Biochemist: The surface this minibinder covers on its target, the UDP-N-acetylglucosamine transferase subunit ALG13, consists mostly of helices and loops.

The target sequence is: MARLLVTVGMGPWPFDRLIEGVAPLCAAHEVFVQTGTSAVTPPCPHAPFLPLDDLRRRLAAADVVITHAGNTVRLVQRLGRVPVAVAREAARGEMGNDHQVEYLREEERSGRVVAVWDVAELPAVVAAHPRRQHLLLAERPLPGPVDGERLAATLDALCARLVR

The starting binder is: SMLKLFSGTVRIVVVLTDKEGNEEVHEVDIKVRIWAKDAQAIIENVHDKVLETLRKLFDGEVKVFVDIEVEYN

Predicted complex (target, then binder):
Amino acid sequence: MARLLVTVGMGPWPFDRLIEGVAPLCAAHEVFVQTGTSAVTPPCPHAPFLPLDDLRRRLAAADVVITHAGNTVRLVQRLGRVPVAVAREAARGEMGNDHQVEYLREEERSGRVVAVWDVAELPAVVAAHPRRQHLLLAERPLPGPVDGERLAATLDALCARLVR
Amino acid sequence: SMLKLFSGTVRIVVVLTDKEGNEEVHEVDIKVRIWAKDAQAIIENVHDKVLETLRKLFDGEVKVFVDIEVEYN
């Protein structure tokens, strides 16, 4: 029995596959699901969108966070924890490209997430998560030192040029 | 085609790997109000411009990841 937070992200893309995949957890755990624009509703407490302060409180209170391969991964990692993540796949019509798949592979390779490629495995992954997280945090490689003052300025300049 | 107004945050993660295998991770968040066909077009345009620029500046492997959070009010 654990407190779970499930998020699909605050972008415009549905993620019905993830919501269906977590449905079995709703009876076994205390689950809250942020559903976004998804058509499927889970058999547990849910809301489509959360204010940022509510999201942060729920992230801090959760024993396990299950999320899409997007920004919430970073939010969980900043709390010193390892999220469980599932990527949207272009072949399933979930996004227009495999950007999330590539991100999830990079995060999995570095030991910064527990990647789930088959949502049917989510119950087993959740059950194992405290042990798996402990092992990953003990051996997670640190990012190299940032020596990119010019790169940071370049990113700021590119970002400032986005059409508003 | 029809443009829609998107308000929200664009989040960019850049992973730089040098020839020795050392990684740097950079993250930038931008609040935006932008006219675009859809959110996918925004992500693709930002991704492509950031990647193209950084490949000119960095001698090594560059990976760029972009996400968007949209305000629904």

How do they meet?

Structural biologist: The binder's second strand and its helix lie against the target helix bearing Leu155 and Cys159. Its third strand runs past target Glu106, His99 and Asn71 to the loop from Met10 to Trp13. All these structures, and every change in binding, come from computation rather than measurement.

Biochemist: In the first trial, would the binder bind better or worse after V50A and E69R?

Structural biologist: Far worse, by prediction, so the start remains the running best. Binder Val50 grazes target Leu155 and Leu158, while binder Glu69 rests against target Met10 and hydrogen-bonds to Asn71. Reversing that charge may be costly, but the variant cannot be placed reliably, and neither mutation can be singled out.

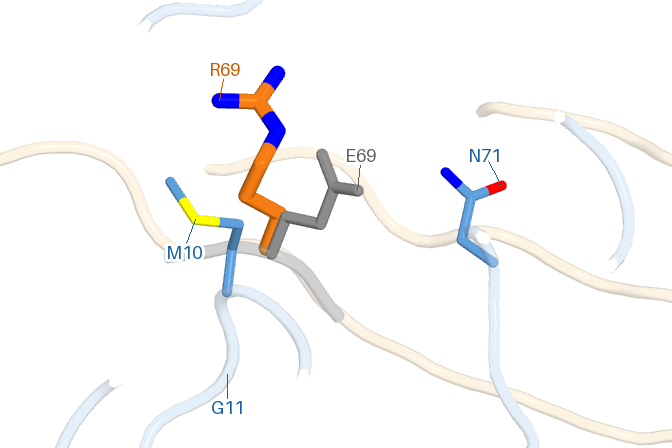
E69R, overlaid on the earlier pose near target Met10, Gly11 and Asn71, with the old side chain gray, the new one orange and target residues blue. These views use one predicted model apiece and draw its polar contacts as dashes; the text goes by what most predictions agree on, which may be fewer bonds.

Biochemist: Can V25R be regarded as beneficial for engaging the target?

Structural biologist: Yes, the predicted gain is large, and this becomes the running best. On the binder's second strand, Val25 hardly reaches the target. Arginine forms a salt bridge with target Glu107, lies against Arg112 despite their like charges, and makes a backbone hydrogen bond with Val146. Its length and charge probably let it use an acidic partner that valine cannot.

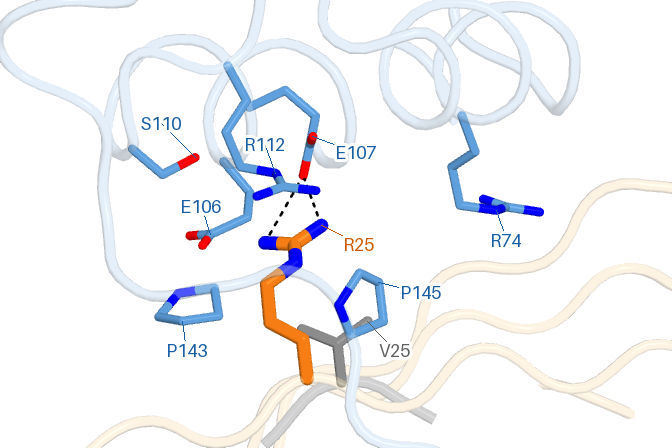
V25R among target residues including Glu107, Arg112 and Pro143.

Biochemist: With Arg25 kept in the binder, is binding increased, decreased or unchanged by V70F?

Structural biologist: Decreased, in the prediction. Binder Val70, on the third strand, shares a backbone hydrogen bond with target Met10. Phenylalanine reaches target Pro12 and Trp13 but loses that bond, and binder Val66 loses its bond to target His99. The ring may push the strand out of position.

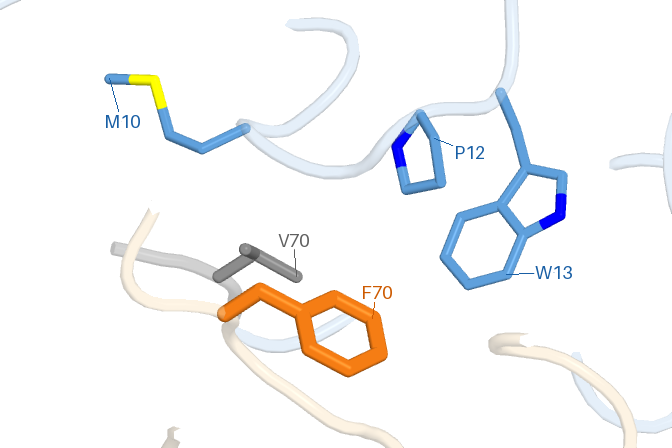
V70F beside target Met10, Pro12 and Trp13.

Biochemist: Is the effect of I34L with E69Q on affinity positive, negative or null?

Structural biologist: Negative, as computed. Either side chain at binder position 34 touches target Val163. Binder Gln69 stays against target Met10 but gives up glutamate's packing and hydrogen bond with Asn71. That is a plausible cause, though the mutations are not separated.

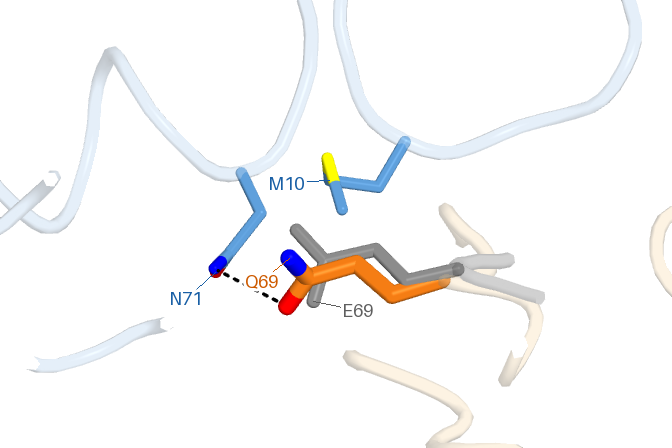
E69Q with target Met10 and Asn71.

Biochemist: Do I34Y and V70F make this a better or a worse binder?

Structural biologist: A worse one, predictions suggest. Binder Tyr34 keeps little of isoleucine's contact with target Val163. Binder Phe70 again trades the bond to target Met10 for packing along the loop, echoing its setback as a single mutation.

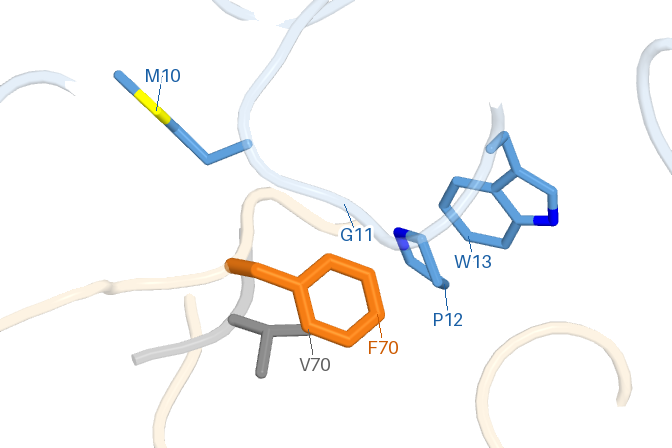
V70F against target Met10, Gly11, Pro12 and Trp13.

Biochemist: Would it bind better or worse after E44D and V70I?

Structural biologist: Better, by prediction, and both join the running best. In the binder's helix, Asp44 hydrogen-bonds to target Asn97 just as glutamate does. Binder Ile70 keeps the backbone bond to target Met10 and adds contact with Pro12. A slightly larger, still beta-branched residue may fill space without disturbing the strand, but the credit belongs to the pair.

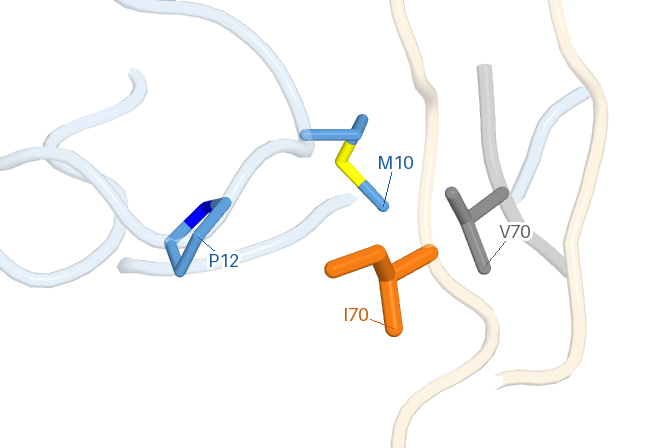
V70I next to target Met10 and Pro12.

Biochemist: Can R11G with E71D be considered beneficial?

Structural biologist: Yes, a benefit is predicted, and both carry forward. Binder Arg11, on the first strand, leans on target Asn71, which glycine only skims. Neither acid at binder position 71 holds a lasting contact. Nearby, binder Asp29 switches its salt bridge from target Arg74 to Arg78. Removing a positive charge near those arginines might help, but the contacts give no clear explanation.

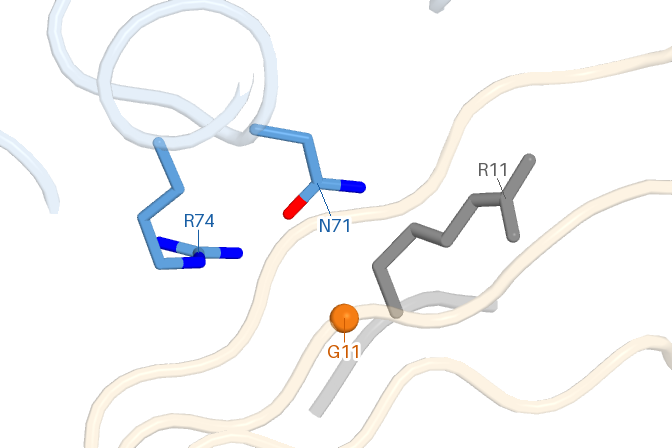
R11G near target Asn71 and Arg74.

Biochemist: How would you classify binding after V50I and I68L: increased, decreased or unchanged?

Structural biologist: Essentially unchanged in the model, so neither is kept. Binder Ile50 adds target Leu158 to valine's contact with Leu155, while binder Leu68 loosens isoleucine's contact with target Trp13. The gain and loss may cancel.

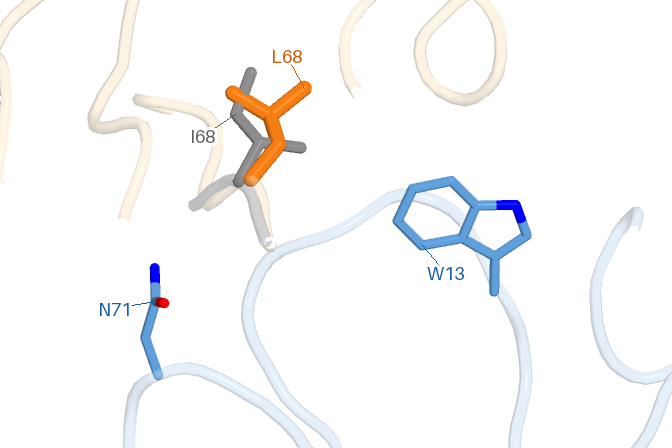
I68L with target Trp13 and Asn71.

Biochemist: Is the effect of Q40E on affinity positive, negative or null?

Structural biologist: About null, as predicted. In the binder's helix, both glutamine and glutamate touch target Trp13 and hydrogen-bond to the Gly96 backbone. Their similar shape seems to matter more than the charge.

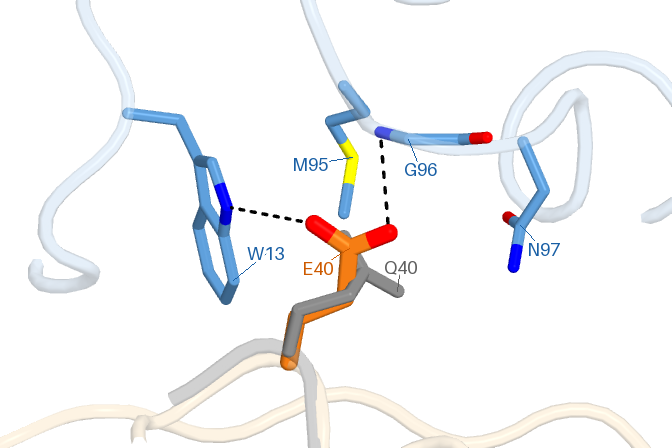
Q40E beside target Trp13, Gly96 and Asn97.

Biochemist: Do V14M and A39Y give a better or a worse binder?

Structural biologist: Neither; it is expected to stay comparable. Binder Met14 reaches target Leu158, whereas valine only brushes Leu155. Binder Tyr39 covers target Pro12 and Trp13, as alanine already does. The binder shifts, apparently accommodating the bulk by exchanging some contacts for others.

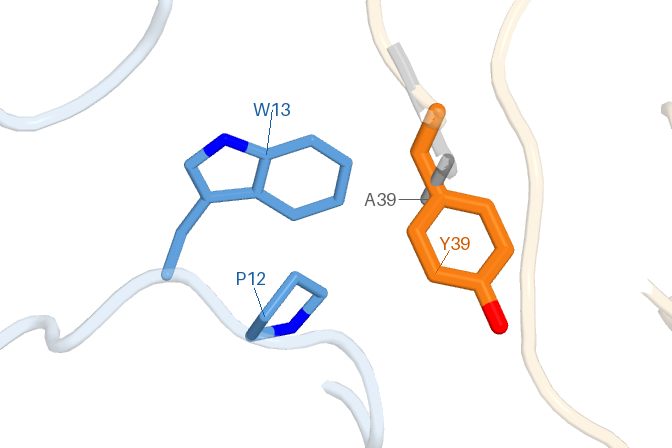
A39Y at target Pro12 and Trp13.

Biochemist: Would binding be better or worse after Y72R?

Structural biologist: Neither, it is predicted to be similar. Binder Tyr72, in a loop, hydrogen-bonds to the target backbone at Met10 and Gly11 and rests on Phe49. Arginine retains the Met10 bond and the Phe49 contact, which may suffice.

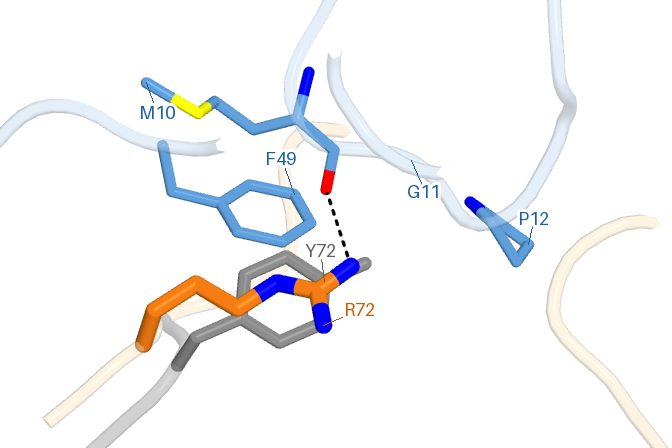
Y72R with target Met10, Gly11, Pro12 and Phe49.

Biochemist: Are V28A and V46A beneficial for engagement?

Structural biologist: No, they are computed to be inconsequential. Binder Val28 sits against target Ala152 and Leu155, and binder Val46 against target Cys159 and Leu162. The alanines surrender nearly all of this, so the contacts do not explain the tolerance.

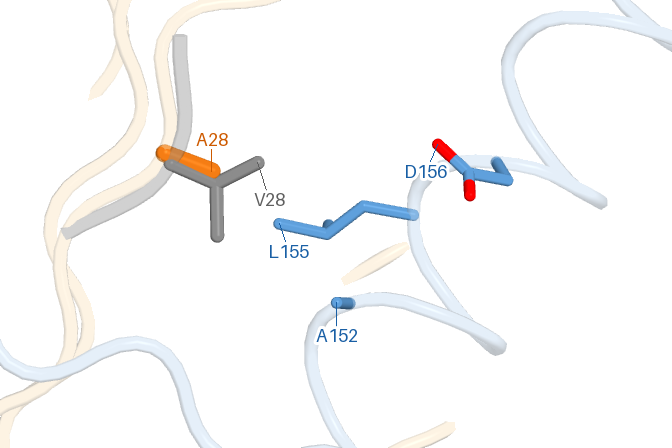
V28A facing target Ala152, Leu155 and Asp156.

Biochemist: Is binding increased, decreased or unchanged in the trial of T53F and V64Q?

Structural biologist: Greatly decreased, by prediction. In the binder's helix, Thr53 touches target Leu158, while phenylalanine meets Thr154 instead. Binder Val64 grazes target His99, and glutamine finds no stable partner. Binder His47 and Phe65 also lose target His99, so disruption there may be responsible, through either mutation.

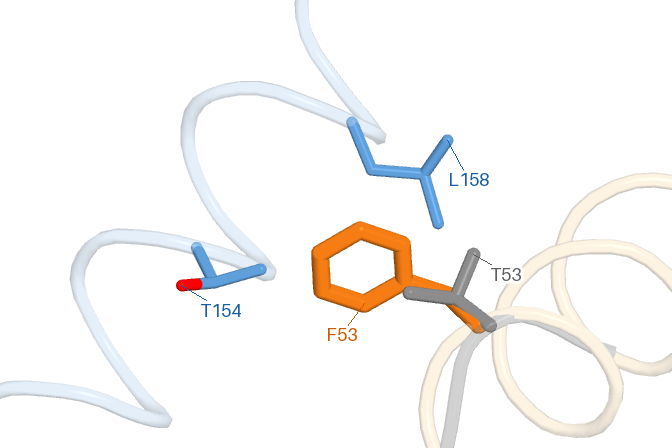
T53F near target Thr154 and Leu158.

Biochemist: Does H26Y have a positive, negative or null effect on affinity?

Structural biologist: Roughly null, as modelled. The binder's new ring keeps histidine's contact with target Leu151 and exchanges Val146 for Gly148. Either ring seems to suit this second-strand position.

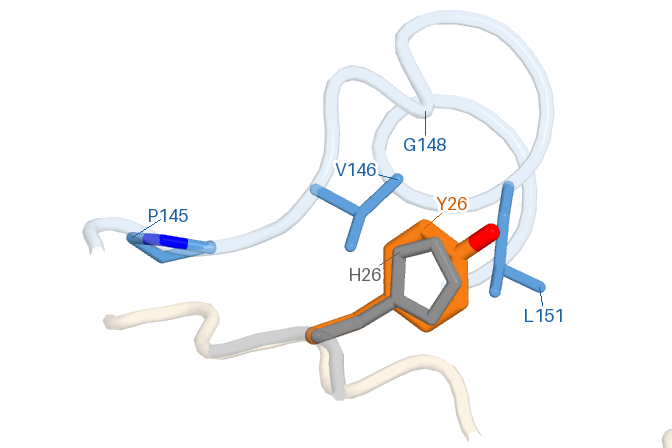
H26Y among target Val146, Gly148 and Leu151.

Biochemist: Does combining Q40E and Y72R make a better or a worse binder?

Structural biologist: Neither; predicted binding stays comparable, as with each alone. Binder Glu40 loses its packing but hydrogen-bonds to the target backbone at Gly96 and Asn97. Binder Arg72 keeps target Phe49 without tyrosine's hydrogen bonds, suggesting those are dispensable here.

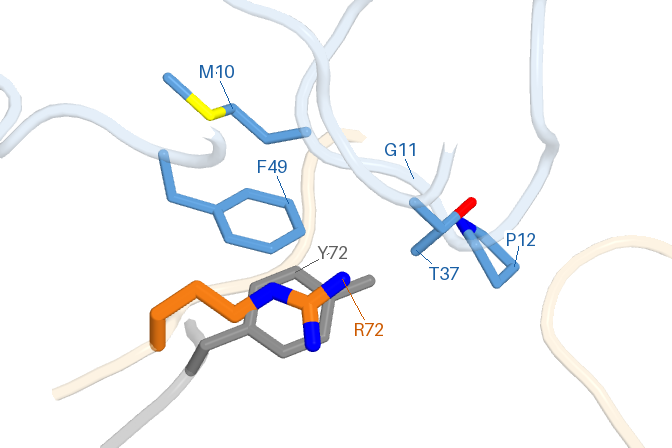
Y72R near target Met10, Gly11, Thr37 and Phe49.

Biochemist: Would it bind better or worse after V46M and F65I?

Structural biologist: Far worse, the prediction says. Binder Phe65, on the third strand, spans target His99, Glu102, Tyr103 and Glu106, while isoleucine reaches only Tyr103. Binder Met46 loses valine's contacts with target Cys159 and Leu162. Since alanine loses those too in a tolerated variant, the missing ring is the likelier cause, although methionine's bulk could contribute.

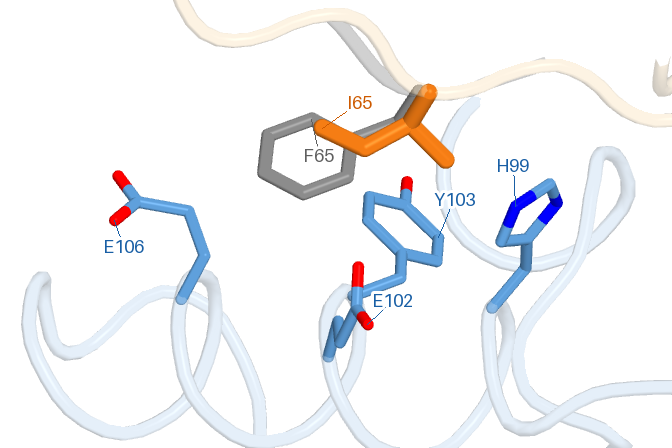
F65I against target His99, Glu102, Tyr103 and Glu106.

Biochemist: Can I30H with V66W be regarded as beneficial?

Structural biologist: No, the pair is predicted to be detrimental. Binder Ile30 lies across target Leu155, Asp156 and Cys159, and the more polar histidine loses Leu155. Binder Trp66 presses against target His99 in place of valine's backbone hydrogen bond. Either loss could matter.

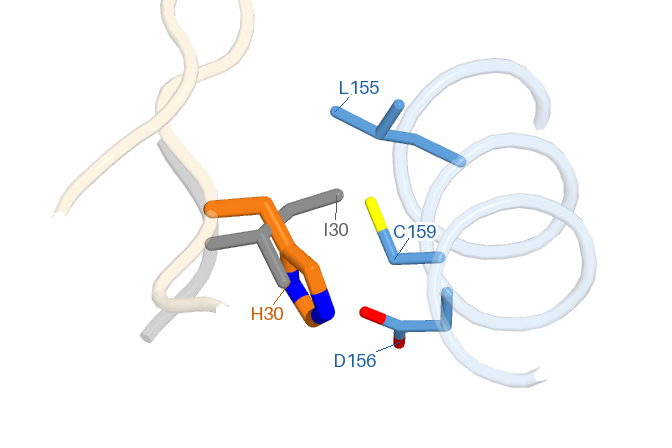
I30H beside target Leu155, Asp156 and Cys159.

Biochemist: Would you class binding after E24I and I70L as increased, decreased or unchanged?

Structural biologist: About unchanged, as computed. Binder position 24 swaps target Val146 for Leu151. Binder Leu70 touches target Gly11 instead of Pro12 and preserves the Met10 backbone bond, consistent with a medium aliphatic residue fitting here.

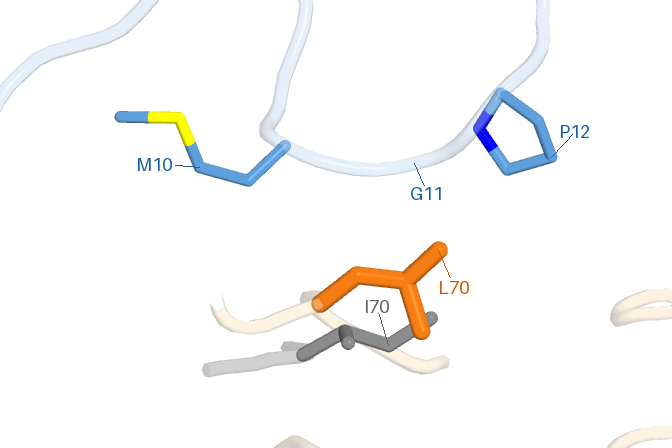
I70L with target Met10, Gly11 and Pro12.

Biochemist: Is the effect of V64E and D67N on affinity positive, negative or null?

Structural biologist: Strongly negative, in the prediction. Binder Asp67 touches target Gly70 and Asn71 and hydrogen-bonds to the Asn71 backbone; asparagine keeps only Gly70. A carboxylate probably suits the backbone at the start of that target helix. Yet binder Glu64 also loses valine's slight contact with target His99, and both trials with a polar residue there fare badly, so the cause is unresolved.

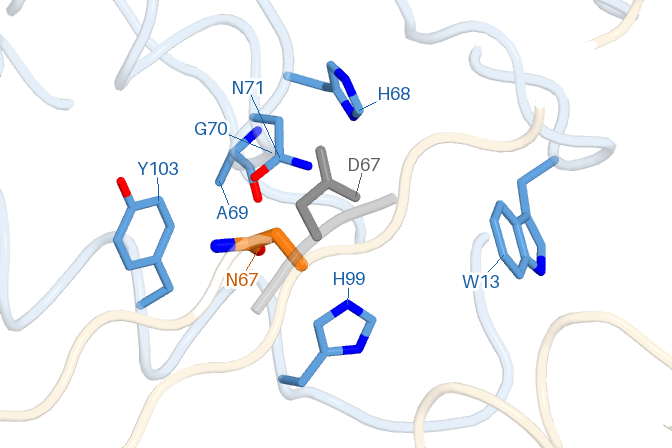
D67N among target residues including Gly70, Asn71 and His99.

Biochemist: Which design ranks best overall?

Structural biologist: The one carrying R11G, V25R, E44D, V70I and E71D. It is predicted to bind far better than the start, with a confidently modelled interface.

Its sequence is: SMLKLFSGTVGIVVVLTDKEGNEERHEVDIKVRIWAKDAQAIIDNVHDKVLETLRKLFDGEVKVFVDIEIDYN

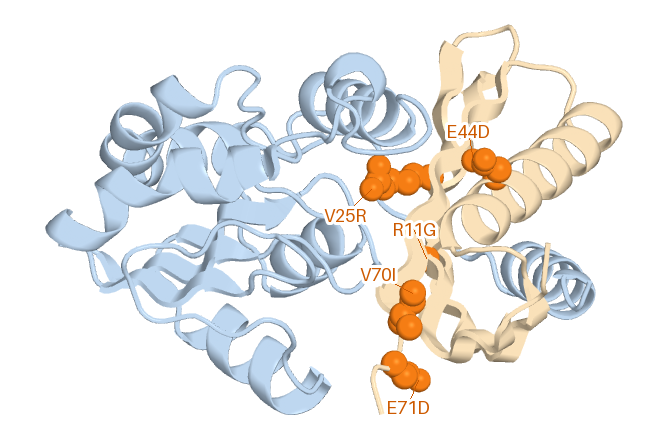
The whole final complex, with the target pale blue, the binder pale orange and side chains that differ from the start as orange spheres.

Biochemist: So what does this target want from a binder?

Structural biologist: The predictions most clearly favor arginine at binder position 25, reaching target Glu107. Along the third strand, they favor a medium aliphatic residue at 70 that preserves the backbone bond to target Met10. Paired mutations also point to an aromatic ring at binder position 65, acids at 67 and 69 beside target Asn71, and a hydrophobic residue at 30 against target Leu155. Binder positions 26, 40 and 72 tolerate the alternatives tried.

The predictions disfavor phenylalanine at binder position 70 and, less certainly, bulky rings at 53 or 66 and polar residues at 64. Extra packing appears worthwhile only when the third strand keeps its backbone hydrogen bonds to the target.